# Reading a minibinder interface, mutation by mutation

A glutamate sits on a strand of the siderophore-interacting protein from Actinomycetes, within reach of both a strand and a helix of a 67-residue minibinder. That protein is our target. All structures and binding outcomes here are computed, not measured.

Target sequence: MSRTGHRPGHLERIEEVLAGHRPEKVRYPIRVRRTEVVRTTTVGAGLLRVTLGGPGTEGFEAHSPIDHVKLLFPEPDGSLRLPEPDGDLLKWPRPAPTSREYTVRRYDPEAGEIDIDIAPHEGGLASDWAQRVRPGAVLHVAGPPGDMQDG

Starting binder: GIVYYIPPGSPNNYYILRRLRNVLRGDEPGLTPADFDFFLYDPKTGEYVKITFDEAIDKLLEYLEAQ

The two are predicted to dock like this:
Amino acid sequence: MSRTGHRPGHLERIEEVLAGHRPEKVRYPIRVRRTEVVRTTTVGAGLLRVTLGGPGTEGFEAHSPIDHVKLLFPEPDGSLRLPEPDGDLLKWPRPAPTSREYTVRRYDPEAGEIDIDIAPHEGGLASDWAQRVRPGAVLHVAGPPGDMQDG
Amino acid sequence: GIVYYIPPGSPNNYYILRRLRNVLRGDEPGLTPADFDFFLYDPKTGEYVKITFDEAIDKLLEYLEAQ
């Protein structure tokens, strides 16, 4: 039983480590970008690599502390609720759009291409999307997220 | 789900651990440990290996304390 959950006392240790090891924040504006699928490939460990391109990738920079992005999906009725710029942050609609967070595996600034690796699994929204998607499909990408100072 | 890669020495590991702390506290509505997939870099093979939520916590703690 206990081996399937977190161990007692783990949370206290986690809080201590977080309090002592906060990295210095890098300040970059958070953007929502309209990208287009360029290709999908299968890569090591059975991951699906989705390569995103198009003019919406201009100015994208992958930096260590902000290597994650949100993929923003249309709702089942086809509607798309996108956040809007609010200075260096985003103002999110209510309710927020259906989204999934992923690591930016690679960014090629000369090609204007962003790679996202997706682990395939049954019933996963992004996994199912990546298996069906064709070149030219649109995907909105928010981020990388900047966490504000949070002690 | 949410996919995180966990290399040693990345400052991103702080933000991952903080989010997992919030999930454990119930401060992430609609998220549970089952919503995450974690991949740990194995320097012997040069490949990422899938690990459990508890293993990810342990590794994140180890990596952050080594920095």

The glutamate is target Glu101, contacted by binder Ile2, Tyr4 and Arg19. The binder's first strand runs beside target Glu101 to Thr103, while its two helices lean on the target helix bearing Ile14, Val17 and Leu18. Each mutant is made from, and compared with, the incumbent, meaning the best design so far.

## P11R

Q: True or false: P11R weakens predicted binding.

A: False; it barely shifts. Binder Pro11, in the first helix, has no lasting contact. Arginine reaches target Val26 to little apparent effect, so proline stays.

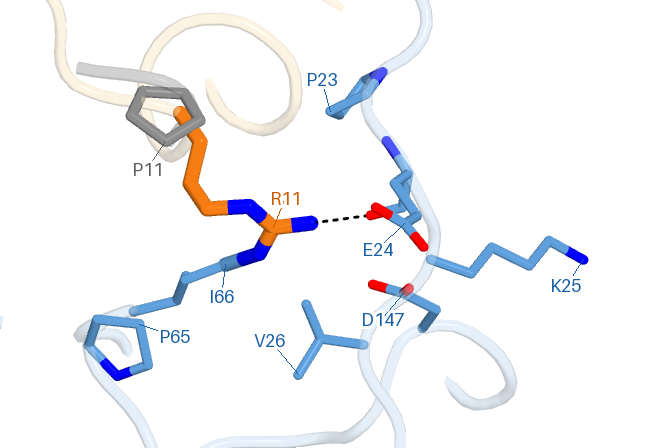
P11R near target Val26 and Pro65, with the old side chain gray, the new one orange and target residues blue. The close-ups each come from a single predicted structure, whose polar contacts are dashed; the discussion ignores those that don't recur across predictions.

## Y5I and N12D

Q: Would Y5I with N12D disrupt binding?

A: No, modelled binding looks undisturbed. On the binder's first strand, Tyr5 touches target Leu47 and Thr103 and hydrogen-bonds to Asp117; isoleucine keeps only packing against Asp117. In the first helix, Asp12 replaces a loosely engaged asparagine and bonds to the backbone of target Asp67, close to that residue's like charge. Binder Tyr48 also gains packing. Gains and losses may cancel, and neither mutation is kept.

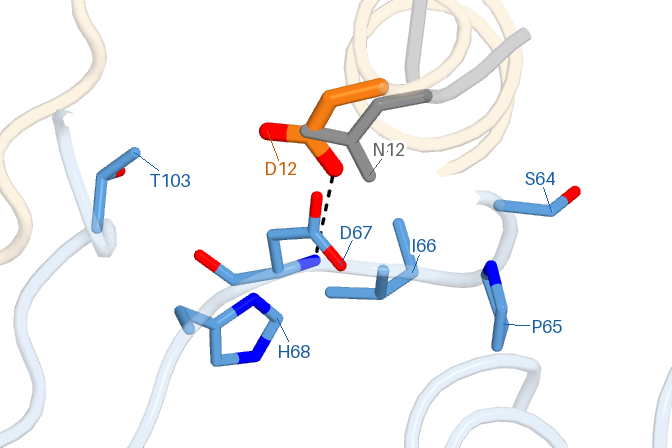
N12D beside target Ile66, Asp67 and His68.

## I2S

Q: What's the binding outcome of I2S?

A: No meaningful shift is predicted. Binder Ile2, on the first strand, rests against target Glu101, which the smaller serine only grazes. That packing seems dispensable, though the incumbent stands.

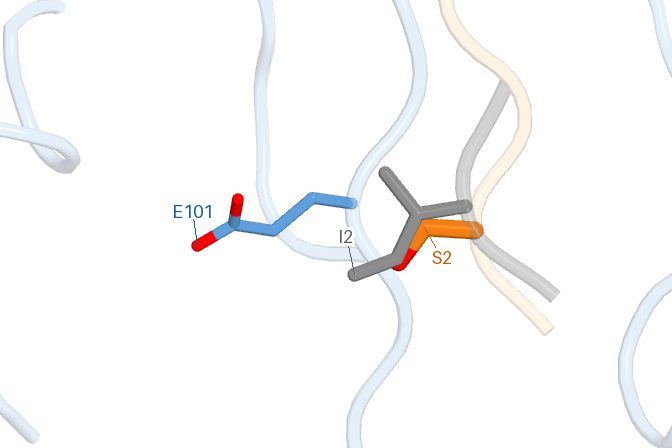
I2S beside target Glu101.

## L24R

Q: True or false: L24R makes the design a weaker binder in the model.

A: True, it is predicted to be far weaker. Leu24, in the binder's first helix, lies against target His6. A long, charged arginine may fit poorly there, but the mutant cannot be placed reliably, so its contacts are unknown. Leucine stays.

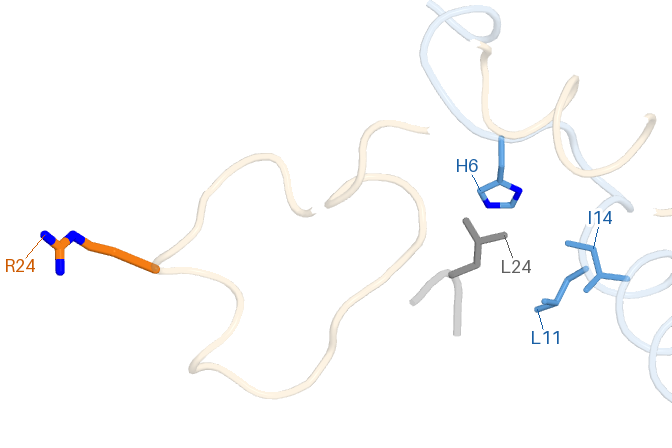
L24R laid onto the earlier design's pose, with target His6, Leu11 and Ile14.

## V3H, Y5I and N12D

Q: Would V3H, Y5I and N12D together disrupt binding?

A: Yes, predicted binding suffers, and the set is dropped. Binder Val3, on the first strand, touches target Tyr102 and makes a backbone hydrogen bond to Thr103. Adding V3H to a previously tolerated pair leaves no trustworthy arrangement from which to read a cause.

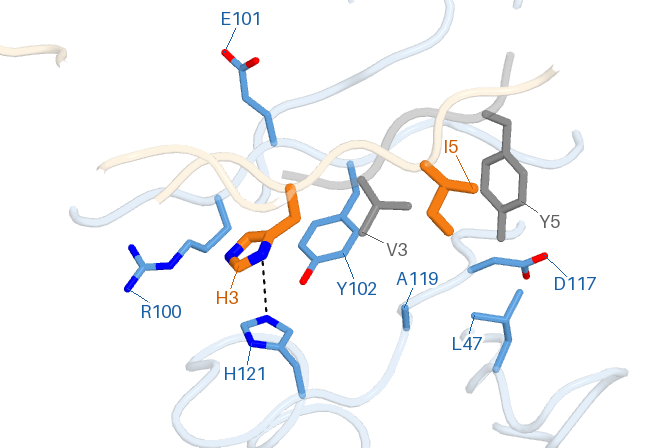
V3H and Y5I near target Glu101, Tyr102 and Asp117.

## N12D, R25K and F39W

Q: What's the binding outcome of N12D, R25K and F39W?

A: A predicted reduction. In the incumbent, first-helix Arg25 touches target Leu11 and forms a salt bridge with Glu15, while second-strand Phe39 meets target Leu47. The mutant's placement is uncertain, and no single mutation can be blamed. None is kept.

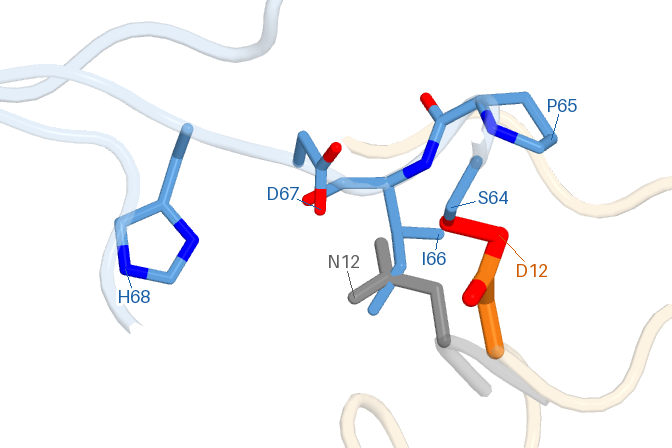
N12D with target Ser64 through His68.

## V3H, Y5I and F39W

Q: True or false: V3H, Y5I and F39W together weaken predicted binding.

A: False, it becomes far stronger in the model. Binder His3 keeps valine's contacts, adds a hydrogen bond to target Tyr102, and pairs backbone to backbone with Glu101 and Thr103. Binder Ile5 gives up tyrosine's bond to target Asp117 but makes a backbone bond to Thr103 and nestles against Thr103, Arg105 and Asp117. The larger binder Trp39 spans target Leu47 and Ala119.

Closer strand pairing and broader packing plausibly explain the gain. Each mutation has also appeared in a losing set containing N12D, so credit belongs to the combination, which becomes the incumbent.

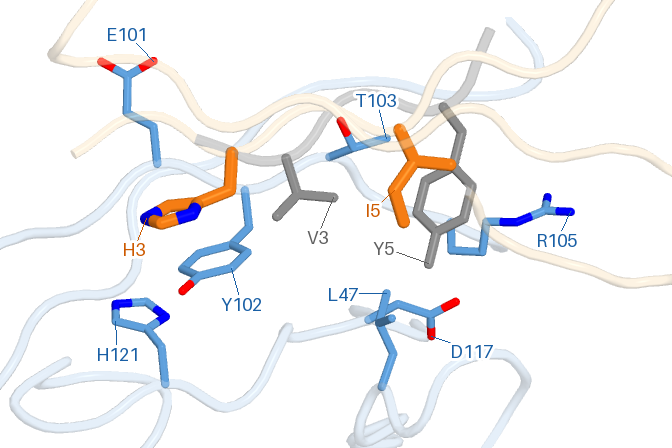
V3H and Y5I with target Glu101, Tyr102, Thr103 and Asp117.

## E65K

Q: Would E65K disrupt binding?

A: No, computed binding holds steady. In the binder's second helix, lysine loses Glu65's salt bridge to target Arg13 but still touches Val17. A new bridge from binder Arg19 to target Asp147 may compensate. Glutamate stays.

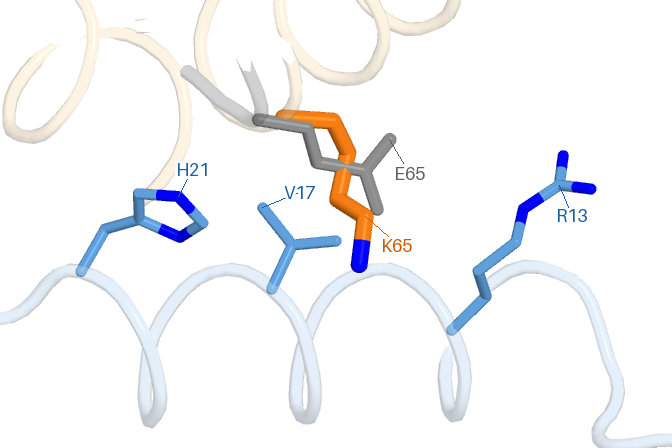
E65K near target Arg13, Val17 and His21.

## Y4E

Q: What's the binding outcome of Y4E?

A: A large predicted reduction. Binder Tyr4, on the first strand, lies against target His68. Glutamate removes the ring and could repel target Glu101, although no dependable model of the complex confirms this. Tyrosine stays.

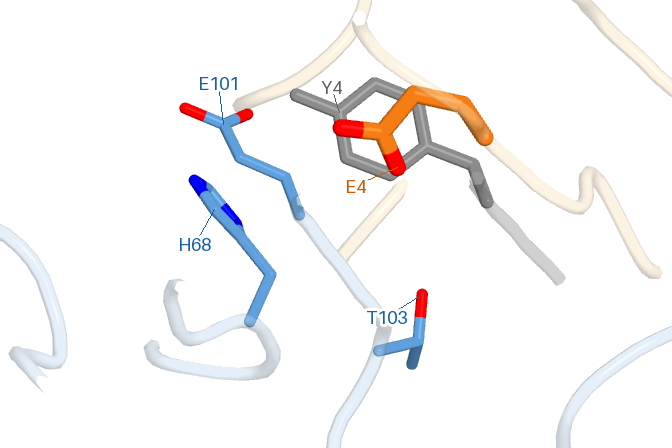
Y4E with target His68, Glu101 and Thr103.

## P11S

Q: True or false: P11S weakens predicted binding.

A: False; it hardly moves. Proline and serine alike only brush target Pro65, suggesting that this binder position contributes little. Binder Ile57 loses contact with target His10 at no evident cost. The incumbent is unchanged.

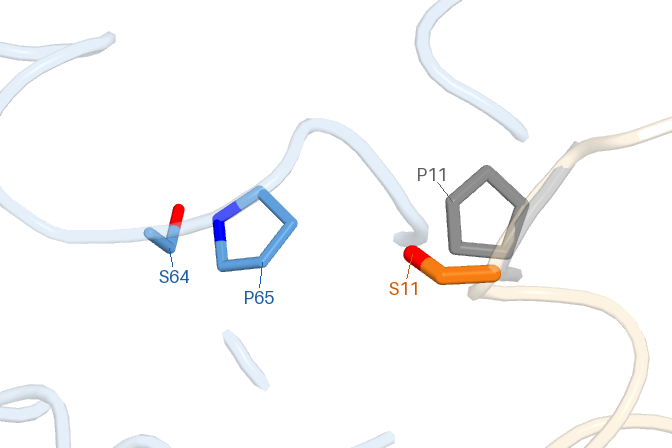
P11S beside target Ser64 and Pro65.

## P7D

Q: Would P7D disrupt binding?

A: No, it enhances predicted binding. Pro7, in the loop after the binder's first strand, has no stable partner, whereas aspartate forms a salt bridge with target Arg105. The charge pairing appears to outweigh a lost hydrogen bond between binder Tyr48 and target Arg49. P7D is carried forward.

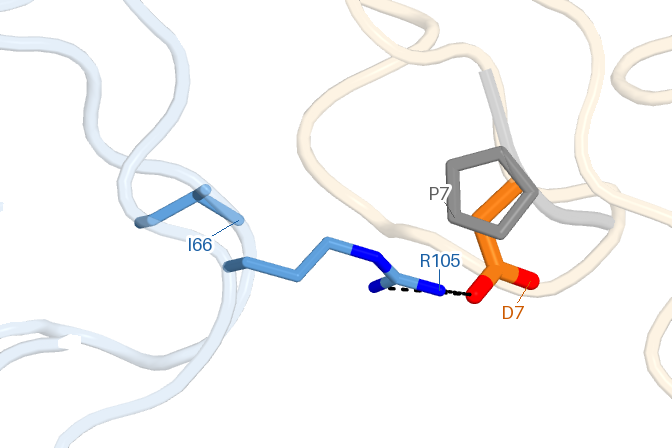
P7D with target Ile66 and Arg105.

## E28D

Q: What's the binding outcome of E28D?

A: No meaningful shift in the prediction. This binder loop residue keeps its charge while shortening, and neither version holds a contact with the target. The incumbent stands.

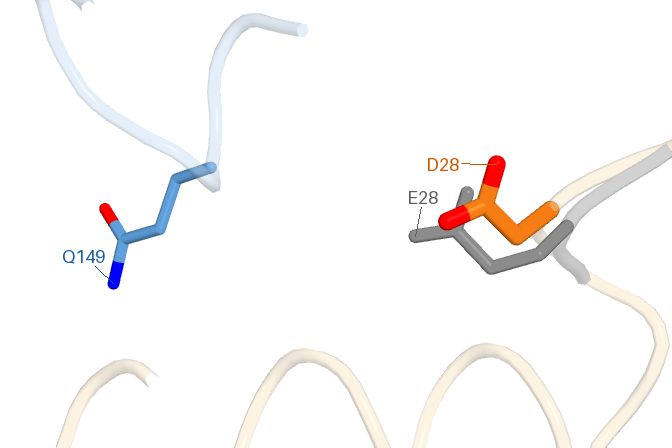
E28D with target Gln149.

## I5P and Y48S

Q: True or false: I5P with Y48S weakens predicted binding.

A: True, and by a wide margin. Proline lacks the amide hydrogen used in strand pairing; binder Pro5 loses isoleucine's backbone bond and scarcely reaches target Thr103. Binder His3 and Tyr4 lose contacts too. On the third strand, serine gives up Tyr48's packing against target Gly44 and Leu47 and its hydrogen bonds to Arg105 and Asp117. Either mutation could be responsible, and both are discarded.

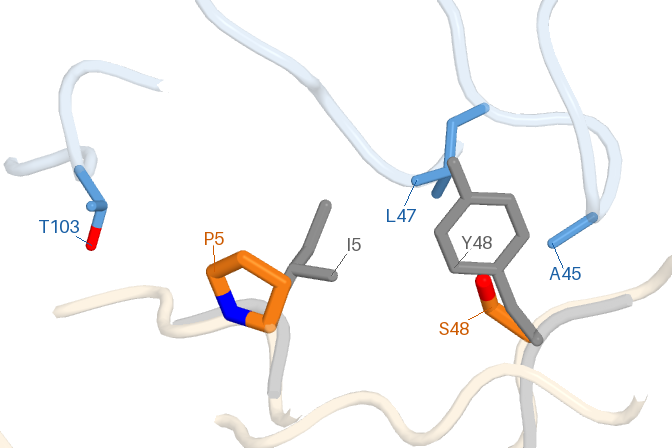
Y48S and I5P near target Ala45, Leu47 and Thr103, with the old binder laid onto the new pose.

## N22H and L61A

Q: Would N22H with L61A disrupt binding?

A: Yes, modelled binding is severely disrupted. Position 22, in the binder's first helix, makes no lasting contact in either form. Second-helix Leu61 covers target Arg13, Ile14 and Val17, while alanine reaches only Arg13. Lost hydrophobic packing is the likelier cause, despite new contacts elsewhere, but neither mutation is tested alone. Both are dropped.

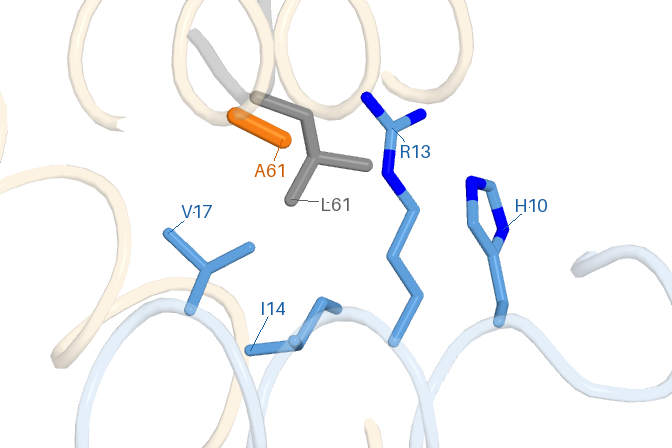
L61A facing target Arg13, Ile14 and Val17.

## R21W, L64K and E65M

Q: What's the binding outcome of R21W, L64K and E65M?

A: A steep predicted reduction. In the binder's first helix, tryptophan trades Arg21's salt bridge to target Glu15 for a hydrogen bond and loses touch with Leu11. Binder Arg25 loses its bridge to Glu15 as well. In the second helix, Lys64 and Met65 still meet target Val17 but let go of His21 and Arg13, respectively. Poorer charge pairing and packing may both matter, and the set is rejected.

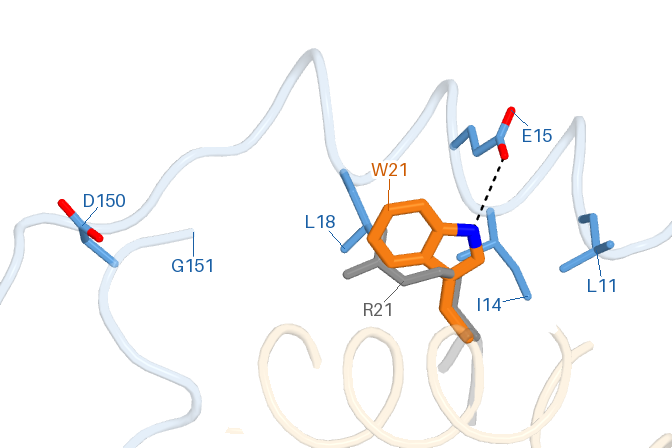
R21W with target Leu11, Ile14, Glu15 and Leu18.

## P11V, D58Y and E65R

Q: True or false: P11V, D58Y and E65R together weaken predicted binding.

A: True, it becomes weaker in the model. Binder Val11 only skims target Pro65, which proline rests against in this incumbent. Second-helix Tyr58 engages target His10 more than aspartate does, while binder Arg65 forfeits the bridge to target Arg13. Since E65K loses that bridge harmlessly, these contacts do not clearly explain the decline. The incumbent stays.

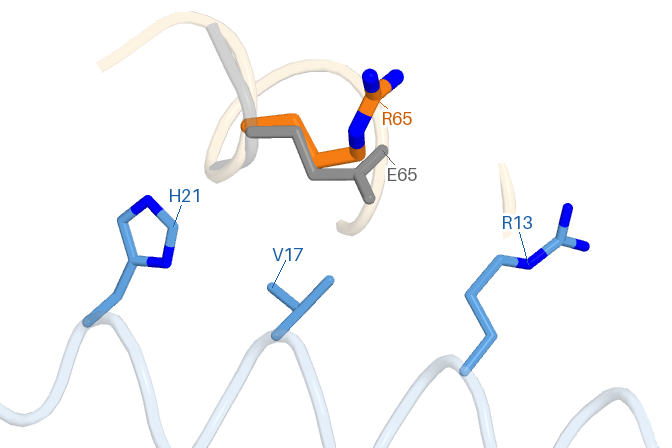
E65R near target Arg13, Val17 and His21.

## N12D and E28D

Q: Would N12D with E28D disrupt binding?

A: No, it enhances computed binding, and both are kept. Binder Asn12 touches target Ile66; aspartate retains that contact, rests against Asp67, and hydrogen-bonds to His68 and the Asp67 backbone. Binder Asp28 still lacks a steady partner, and E28D alone is neutral on this incumbent, so N12D probably supplies the gain. Its earlier neutral and losing appearances suggest that the benefit depends on the surrounding residues.

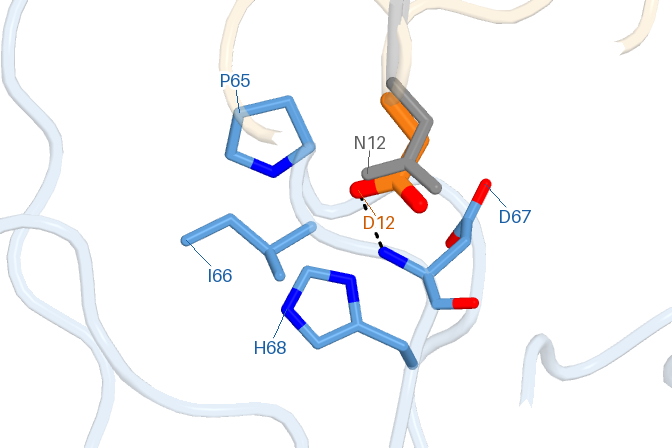
N12D with target Pro65, Ile66, Asp67 and His68.

## What this target wants

The best design carries V3H, Y5I, P7D, N12D, E28D and F39W. It is predicted to bind far better than the start, with a confidently modelled interface.

Final binder: GIHYIIDPGSPDNYYILRRLRNVLRGDDPGLTPADFDFWLYDPKTGEYVKITFDEAIDKLLEYLEAQ

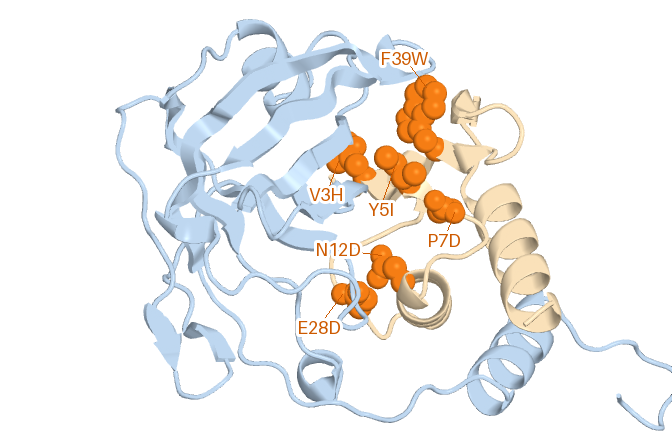
The final complex, with the target pale blue, the binder pale orange and side chains that differ from the start as orange spheres.

The predictions favor a binder strand paired with target Glu101 to Thr103, carrying an aromatic Tyr4 against target His68. Binder His3 and Ile5 do well in combination with a bulky Trp39 over target Leu47 and Ala119, and binder Tyr48 offers both packing and hydrogen bonds nearby. Aspartate suits binder position 7, opposite target Arg105, and, in this setting, position 12, beside target Asp67 and His68.

Along the target helix, the predictions favor keeping hydrophobic leucines at binder positions 61 and 64 against target Val17, and arginines at 21 and 25 facing target Glu15. Binder positions 2, 11, 28 and 65 tolerate the single mutations tried.

They disfavor glutamate at binder position 4 and arginine at 24. On the less direct evidence of combined mutations, they also argue against putting proline in the pairing strand, shrinking Tyr48 or Leu61, or giving up the salt bridges to target Glu15.